A helical minibinder against Psf3

The starting design is an 80-residue minibinder that lays two helices against Psf3, a subunit of the GINS DNA replication complex of Schizosaccharomyces. All structures and effects described here are computed, not measured in the laboratory.

Target sequence: MDYYDIDSILSENQKVPCTSTVSIPGLGHEGRMVPTGSKVELPFWLAEVLAINSFVSIHMPAPFSSVVRNALKANPNSVSIRDITTHYYHFAEKMLHLISDDSLVQISLNTLRSRAMLIADASLNPQGALQQNSQFIEGLDDFEKHILRVSHNAHRSLINWQNSTS

Starting design: SDDDEEKEELEEKKKKLEISKEHKEQKLDTLKTLLKRFKKYFGDDAQPIVKHLESLIVILEKEIDEIEDELDEVDEELNN

Predicted starting complex, target first:
């Protein structure tokens, strides 16, 4: 387990909608009982524990709603993913461990693949890309920003190596 | 210099360890509170959820101890 993975930590604290499948003592306000059929929003890590033990049923949160999926299918490059959730891909991965959803898998992979082409172009000159396509760059989630930074650093390292002359 | 760059890397590692430790401590507090409430309502000997919570608490306590050991090592290197 990587104790230093801040993105994993932040994704784990994101709230997910749940419905109680039994009465749950102590989960309510001030330790009160949560009756069967109650809708609660829980941090992902707690929802996971309770779902494994059949205390709650987990539902797809808003970032993975049909509205967002349809927008990503129509044009993945036009969506401000950061405005939907800052850790979209990490959160999708965590949800897919709990809920089998082939549509979400395909949409997430196709979205990243399409946007990665623009990220690769932007990594050659990030300042210029921010000026020319600010909506796309400002709409990158944290994983995509990491890809942009790593790709830019790799490009700079290659140029520095090529320019090293004796 | 190399000393300044190494010190900055150690300080960054320390910050990440502290964030991770704080997150795990918050989870541990929540789990312990929930365990106490579940034991009160269901009893200790009958419920798989009680055993699951107990095992998670043990794992988290071990992970926090490991992070504390790493923090001690980082602090030692920063003071040298």
């Amino acid at each position: 387990m990587d104790y230093y993975d801040i993105d994993s930590i932040l994704s784990e604290n994101q709230k997910v909608p749940c419905t109680s499948t039994v009465s749950i003592p102590g989960l309510g306000h001030e330790g009160r009982m949560v009756p069967t059929g109650s809708k609660v929003e829980l941090p992902f890590w707690l929802a996971e524990v309770l779902a494994i033990n059949s205390f709650v049923s987990i539902h797809m949160p808003a970032p993975f709603s049909s509205v967002v999926r349809n927008a990503l299918k129509a044009n993945p490059n036009s969506v401000s993913i950061r405005d939907i959730t800052t850790h979209y891909y990490h959160f999708a991965e965590k949800m897919l461990h709990l809920i089998s959803d082939d549509s979400l898998v395909q949409i997430s992979l196709n979205t990243l693949r399409s946007r990665a082409m623009l990220i690769a172009d932007a990594s050659l000159n990030p300042q210029g890309a921010l000026q020319q396509n600010s909506q796309f760059i400002e709409g990158l989630d944290d994983f995509e920003k990491h890809i942009l930074r790593v790709s830019h650093n790799a490009h700079r390292s290659l140029i520095n190596w090529q320019n090293s002359t004796s | 210099s190399d000393d300044d760059e190494e010190k900055e890397e150690l300080e960054e590692k320390k910050k990440k360890l502290e964030i991770s430790k704080e997150h795990k401590e918050q989870k541990l507090d929540t789990l312990k509170t929930l365990l106490k409430r579940f034991k009160k309502y269901f009893g200790d000997d009958a419920q798989p959820i009680v055993k699951h919570l107990e095992s998670l608490i043990v794992i988290l306590e071990k992970e926090i101890d490991e992070i504390e050991d790493e923090l001690d090592e980082v602090d030692e290197e920063l003071n040298n």

On the binder's first helix, H23 hydrogen-bonds to target E12 and N13, K27 forms a salt bridge with that same E12, and T30 and L31 rest against target W45. Further along, binder L34 meets target L46, while binder R37, F38, Y41 and F42 cover the target's I24–G26 loop and nearby F55. From the second helix, I49, H52 and L56 face a patch formed by target V49, I52, N53 and F55. This design is the first running best.

The first variant, K27→E/L31→M, has lower predicted affinity. Binder K27 pairs with target E12, whereas glutamate puts two negative charges side by side. Methionine keeps the leucine's contact with target W45, so charge repulsion is the likelier cause.

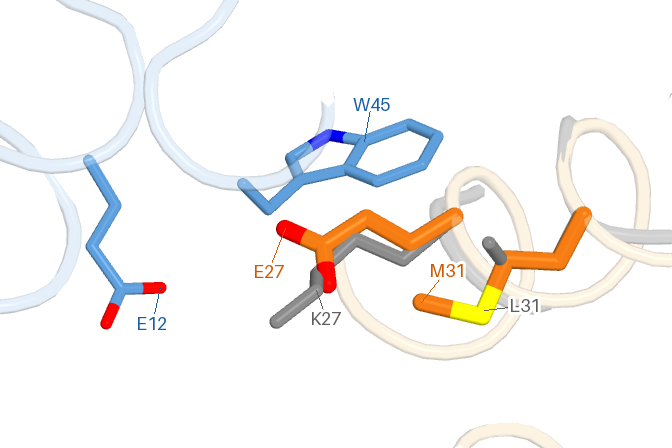
K27→E/L31→M is shown beside target E12 and W45, with old side chains gray, new ones orange and target residues blue. The close-ups each come from a single predicted structure, whose polar contacts are dashed; a bond that most other predictions lack is treated as absent in the text.

With K24→P/P48→Y, predicted affinity is far lower. Binder K24 has no stable target contact and P48 only grazes target N53, yet the variant cannot be placed reliably on the target. Proline may disrupt the first helix, since it lacks a backbone amide hydrogen, or tyrosine may crowd the interface.

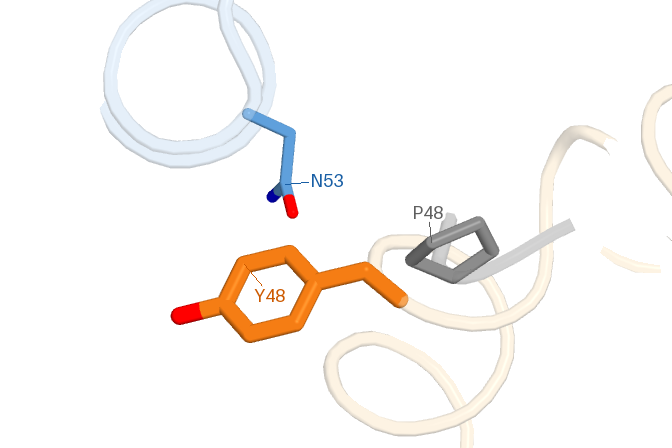
P48→Y is shown beside target N53.

R37→A/E54→Q gives higher predicted affinity and becomes the running best. Arginine's hydrogen bond to the backbone of target G26 gives way to alanine resting on target P25. Binder L34 gains target G26 and L27, and binder K16 reaches target I6, though binder F42 leaves the target's P25. A small side chain may let the helix settle closer to the loop. Binder position 54 makes no lasting contact in either form, but an indirect contribution remains possible.

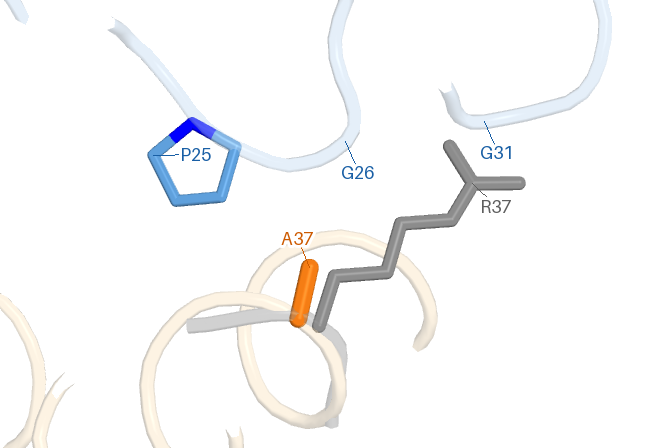
R37→A is shown with target P25, G26 and G31.

Predicted affinity is lower for L17→K/L56→V. In the running best, binder L17 lies against target Y4 and binder L56 against target V49, and neither replacement holds its contact. Lysine is charged and valine is shorter, so each plausibly gives up useful nonpolar packing.

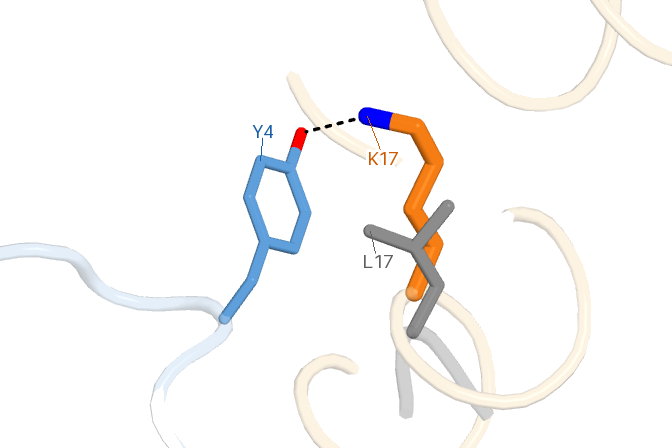
L17→K is shown near target Y4.

The swaps A37→M/I49→M lower the predicted affinity. Binder M37 touches target G26 as well as P25, and binder M49 keeps the isoleucine's partners, target N53 and F55. These contacts do not explain the decline, although binder L34 loses target L46, perhaps because the longer side chains shift the fit.

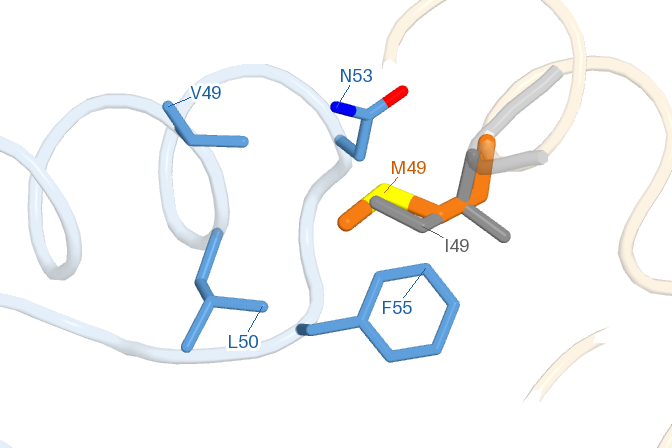
I49→M is shown among target V49, L50, N53 and F55.

For F38→L/E63→V, predicted affinity is much lower. Leucine meets target P25 and F55 just as phenylalanine does, and valine lies against target M1 and Y3, where glutamate only brushes Y3. The losses appear elsewhere, as binder K16, H23 and L34 give up packing against target I6, E12 and G26, respectively. This suggests altered seating, but the size of the drop has no clear explanation.

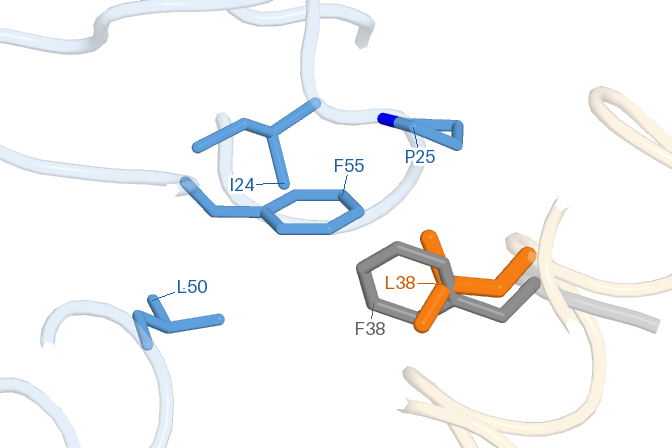
F38→L is shown with target I24, P25, L50 and F55.

L56→V/E63→A comes out lower in predicted affinity. Alanine settles against target Y3, but valine again fails to hold target V49. Both variants containing L56→V fall behind, which suggests that leucine's reach matters, although neither tests it alone.

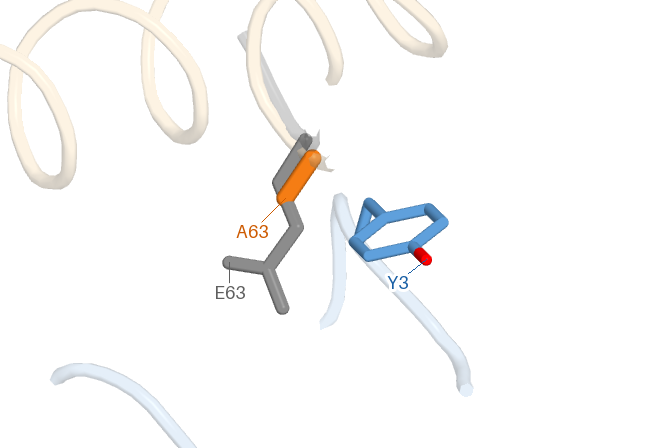
E63→A is shown beside target Y3.

The variant K27→L/L34→Y has far lower predicted affinity. No dependable bound arrangement emerges, so only the old contacts offer clues. Leucine cannot replace the lysine's salt bridge to target E12, and tyrosine may be too bulky for the space that binder L34 fills among target G26, L27 and L46.

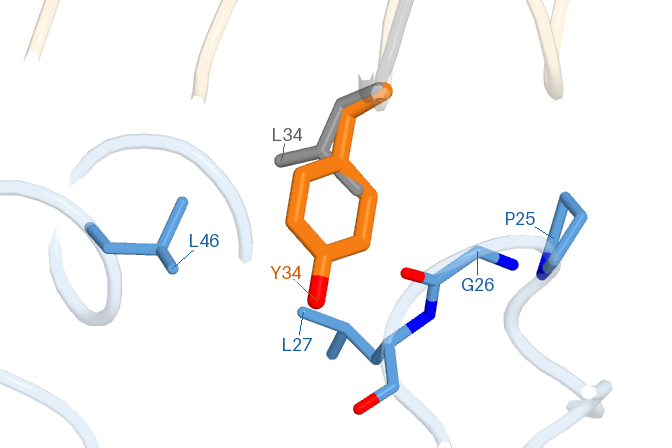
L34→Y is laid onto the running best's pose, with target P25, G26, L27 and L46.

F38→Q/I49→V leaves predicted affinity about the same and is not carried forward. Glutamine gives up the ring's contact with target F55, but stays against target P25 and hydrogen-bonds to its backbone. Valine retains target N53 and F55. Loops often expose backbone groups to polar partners, and the new bond may offset the lost aromatic packing.

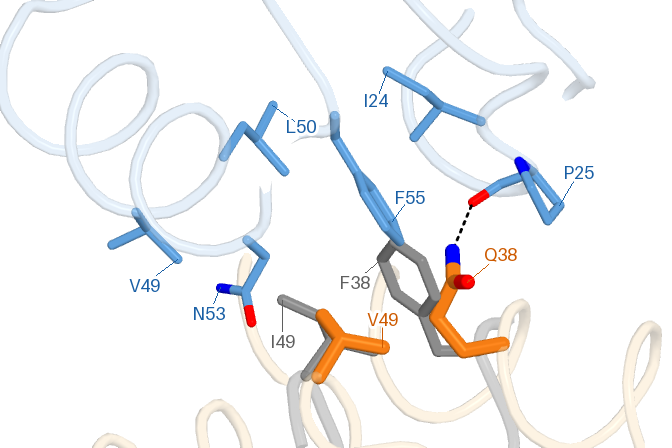
F38→Q/I49→V is shown with target I24, P25, V49, L50, N53 and F55.

With Y41→I/P48→T, predicted affinity is lower. Binder Y41 spans target P25 and M33, whereas isoleucine reaches only P25, and binder L34 also loses target L46. Threonine, like the proline it replaces, only skims target N53, so the shorter reach at binder position 41 is the more evident suspect.

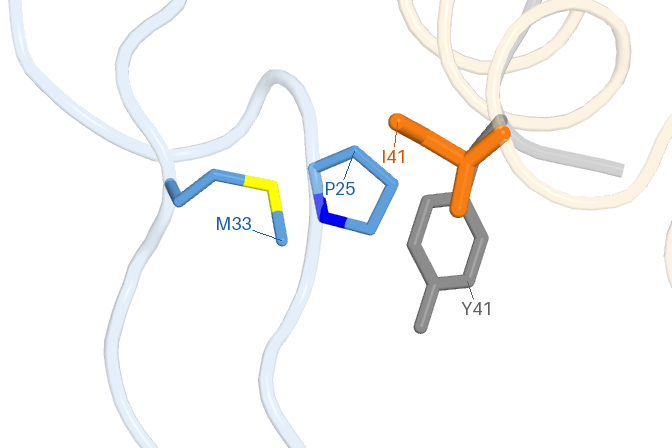
Y41→I is shown with target P25 and M33.

Predicted affinity is far lower with L34→R/Y41→L. The binder's placement becomes uncertain, leaving no new contacts to interpret. Arginine would bring a long, charged side chain into the nonpolar site by target L27 and L46, a plausible cause, though removing the tyrosine from target P25 and M33 may contribute.

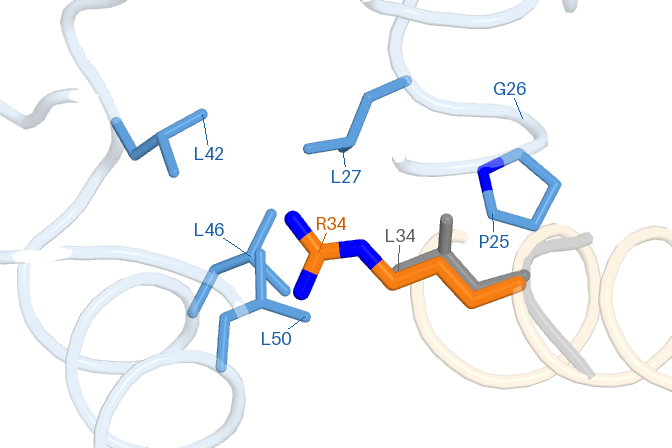
L34→R is overlaid on the running best's pose, among target P25, G26, L27, L42, L46 and L50.

L31→F/Y41→Q has higher predicted affinity, and both swaps join the running best. Phenylalanine keeps the leucine's contact with target W45 and extends to target V49, while glutamine preserves the tyrosine's contacts with target P25 and M33. Binder L34 loses target L46. The broader ring may cover the hydrophobic face of the target helix more fully, but the gain belongs to the pair.

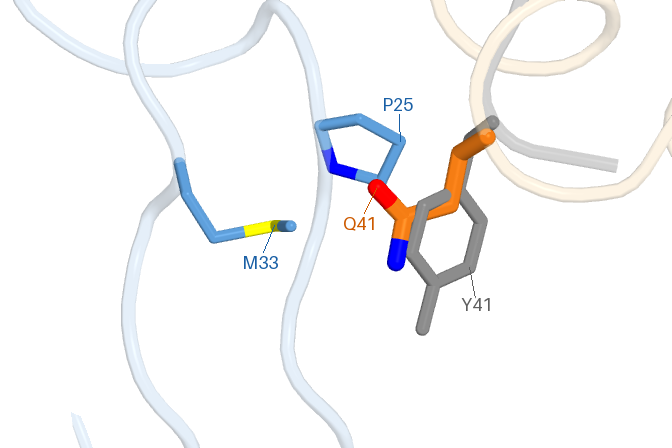
Y41→Q is shown beside target P25 and M33.

For L34→D/E66→Q, predicted affinity is much lower. In the running best, binder L34 lies against target G26 and L27, and binder E66 hydrogen-bonds to target Y3; the variant has no trustworthy bound model. Glutamine can still form hydrogen bonds, so the cost of burying aspartate's charge seems the likelier problem.

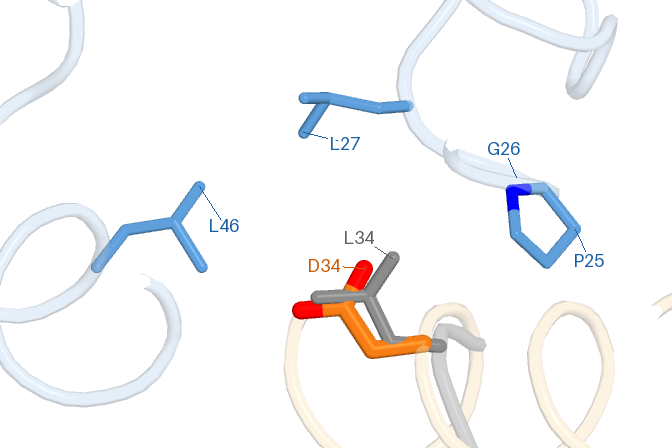
L34→D is placed on the running best's pose, near target P25, G26, L27 and L46.

E63→S/E66→G makes little difference to predicted affinity, and the running best stands. Both glutamates touch target Y3, with binder E66 supplying a hydrogen bond, and neither small replacement stays in contact. Binder K24 also loses that tyrosine. These contacts apparently add little, perhaps because water competes well for polar groups here.

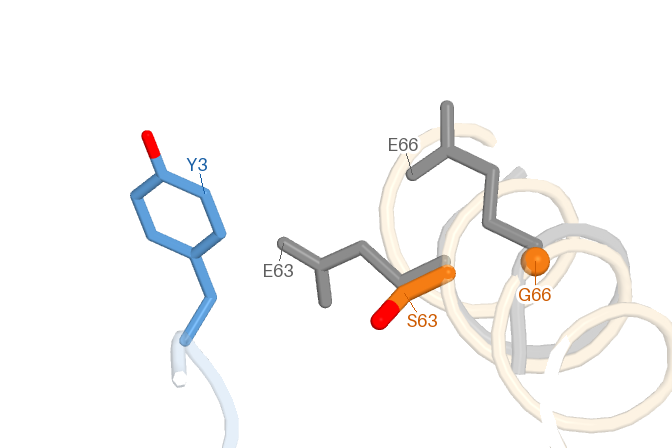
E63→S/E66→G is shown around target Y3.

With K24→W/E63→D, predicted affinity is essentially unchanged, and the swaps are not kept. Tryptophan adds target M1 and I9 to the lysine's contact with target Y3, and aspartate gains a hydrogen bond to that tyrosine. Extra contact near the target's N-terminus thus brings no evident benefit.

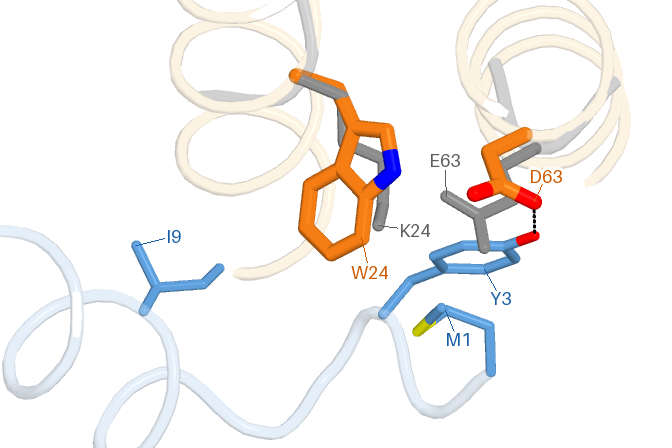
K24→W/E63→D is shown with target M1, Y3 and I9.

The best design overall carries L31→F/R37→A/Y41→Q/E54→Q. Its predicted affinity is far higher than that of the starting design, and its interface is modelled with confidence.

Final design: SDDDEEKEELEEKKKKLEISKEHKEQKLDTFKTLLKAFKKQFGDDAQPIVKHLQSLIVILEKEIDEIEDELDEVDEELNN

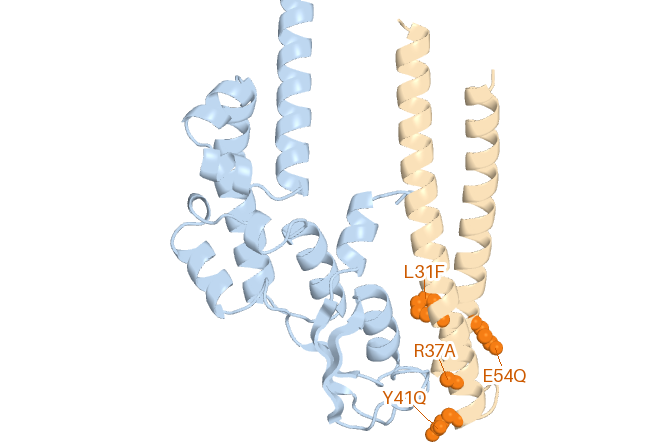
The final complex is shown with the target pale blue, the binder pale orange and the side chains that differ from the start as orange spheres.

Against this target, the predictions favor a nonpolar core that covers the helix bearing target W45 and V49 and the neighbouring P25–L27 loop. Binder F31 spans target W45 and V49, binder L56 reaches that same valine, and binder L34 fits against the loop. Binder F38, F42 and I49 gather around target F55. Leucine looks especially worth keeping at binder position 34, since every variant with an aromatic or charged residue there fares far worse, though each also carries a second swap.

Around this core, the predictions favor a positive charge at binder position 27 opposite target E12, a small side chain at 37, and one at 41 long enough to reach target M33, even if polar. They argue against shortening binder L56 and, more tentatively, against proline within the first helix, and they offer little reward for more contact around target Y3. Because the swaps all come in pairs, each preference is an inference about its position.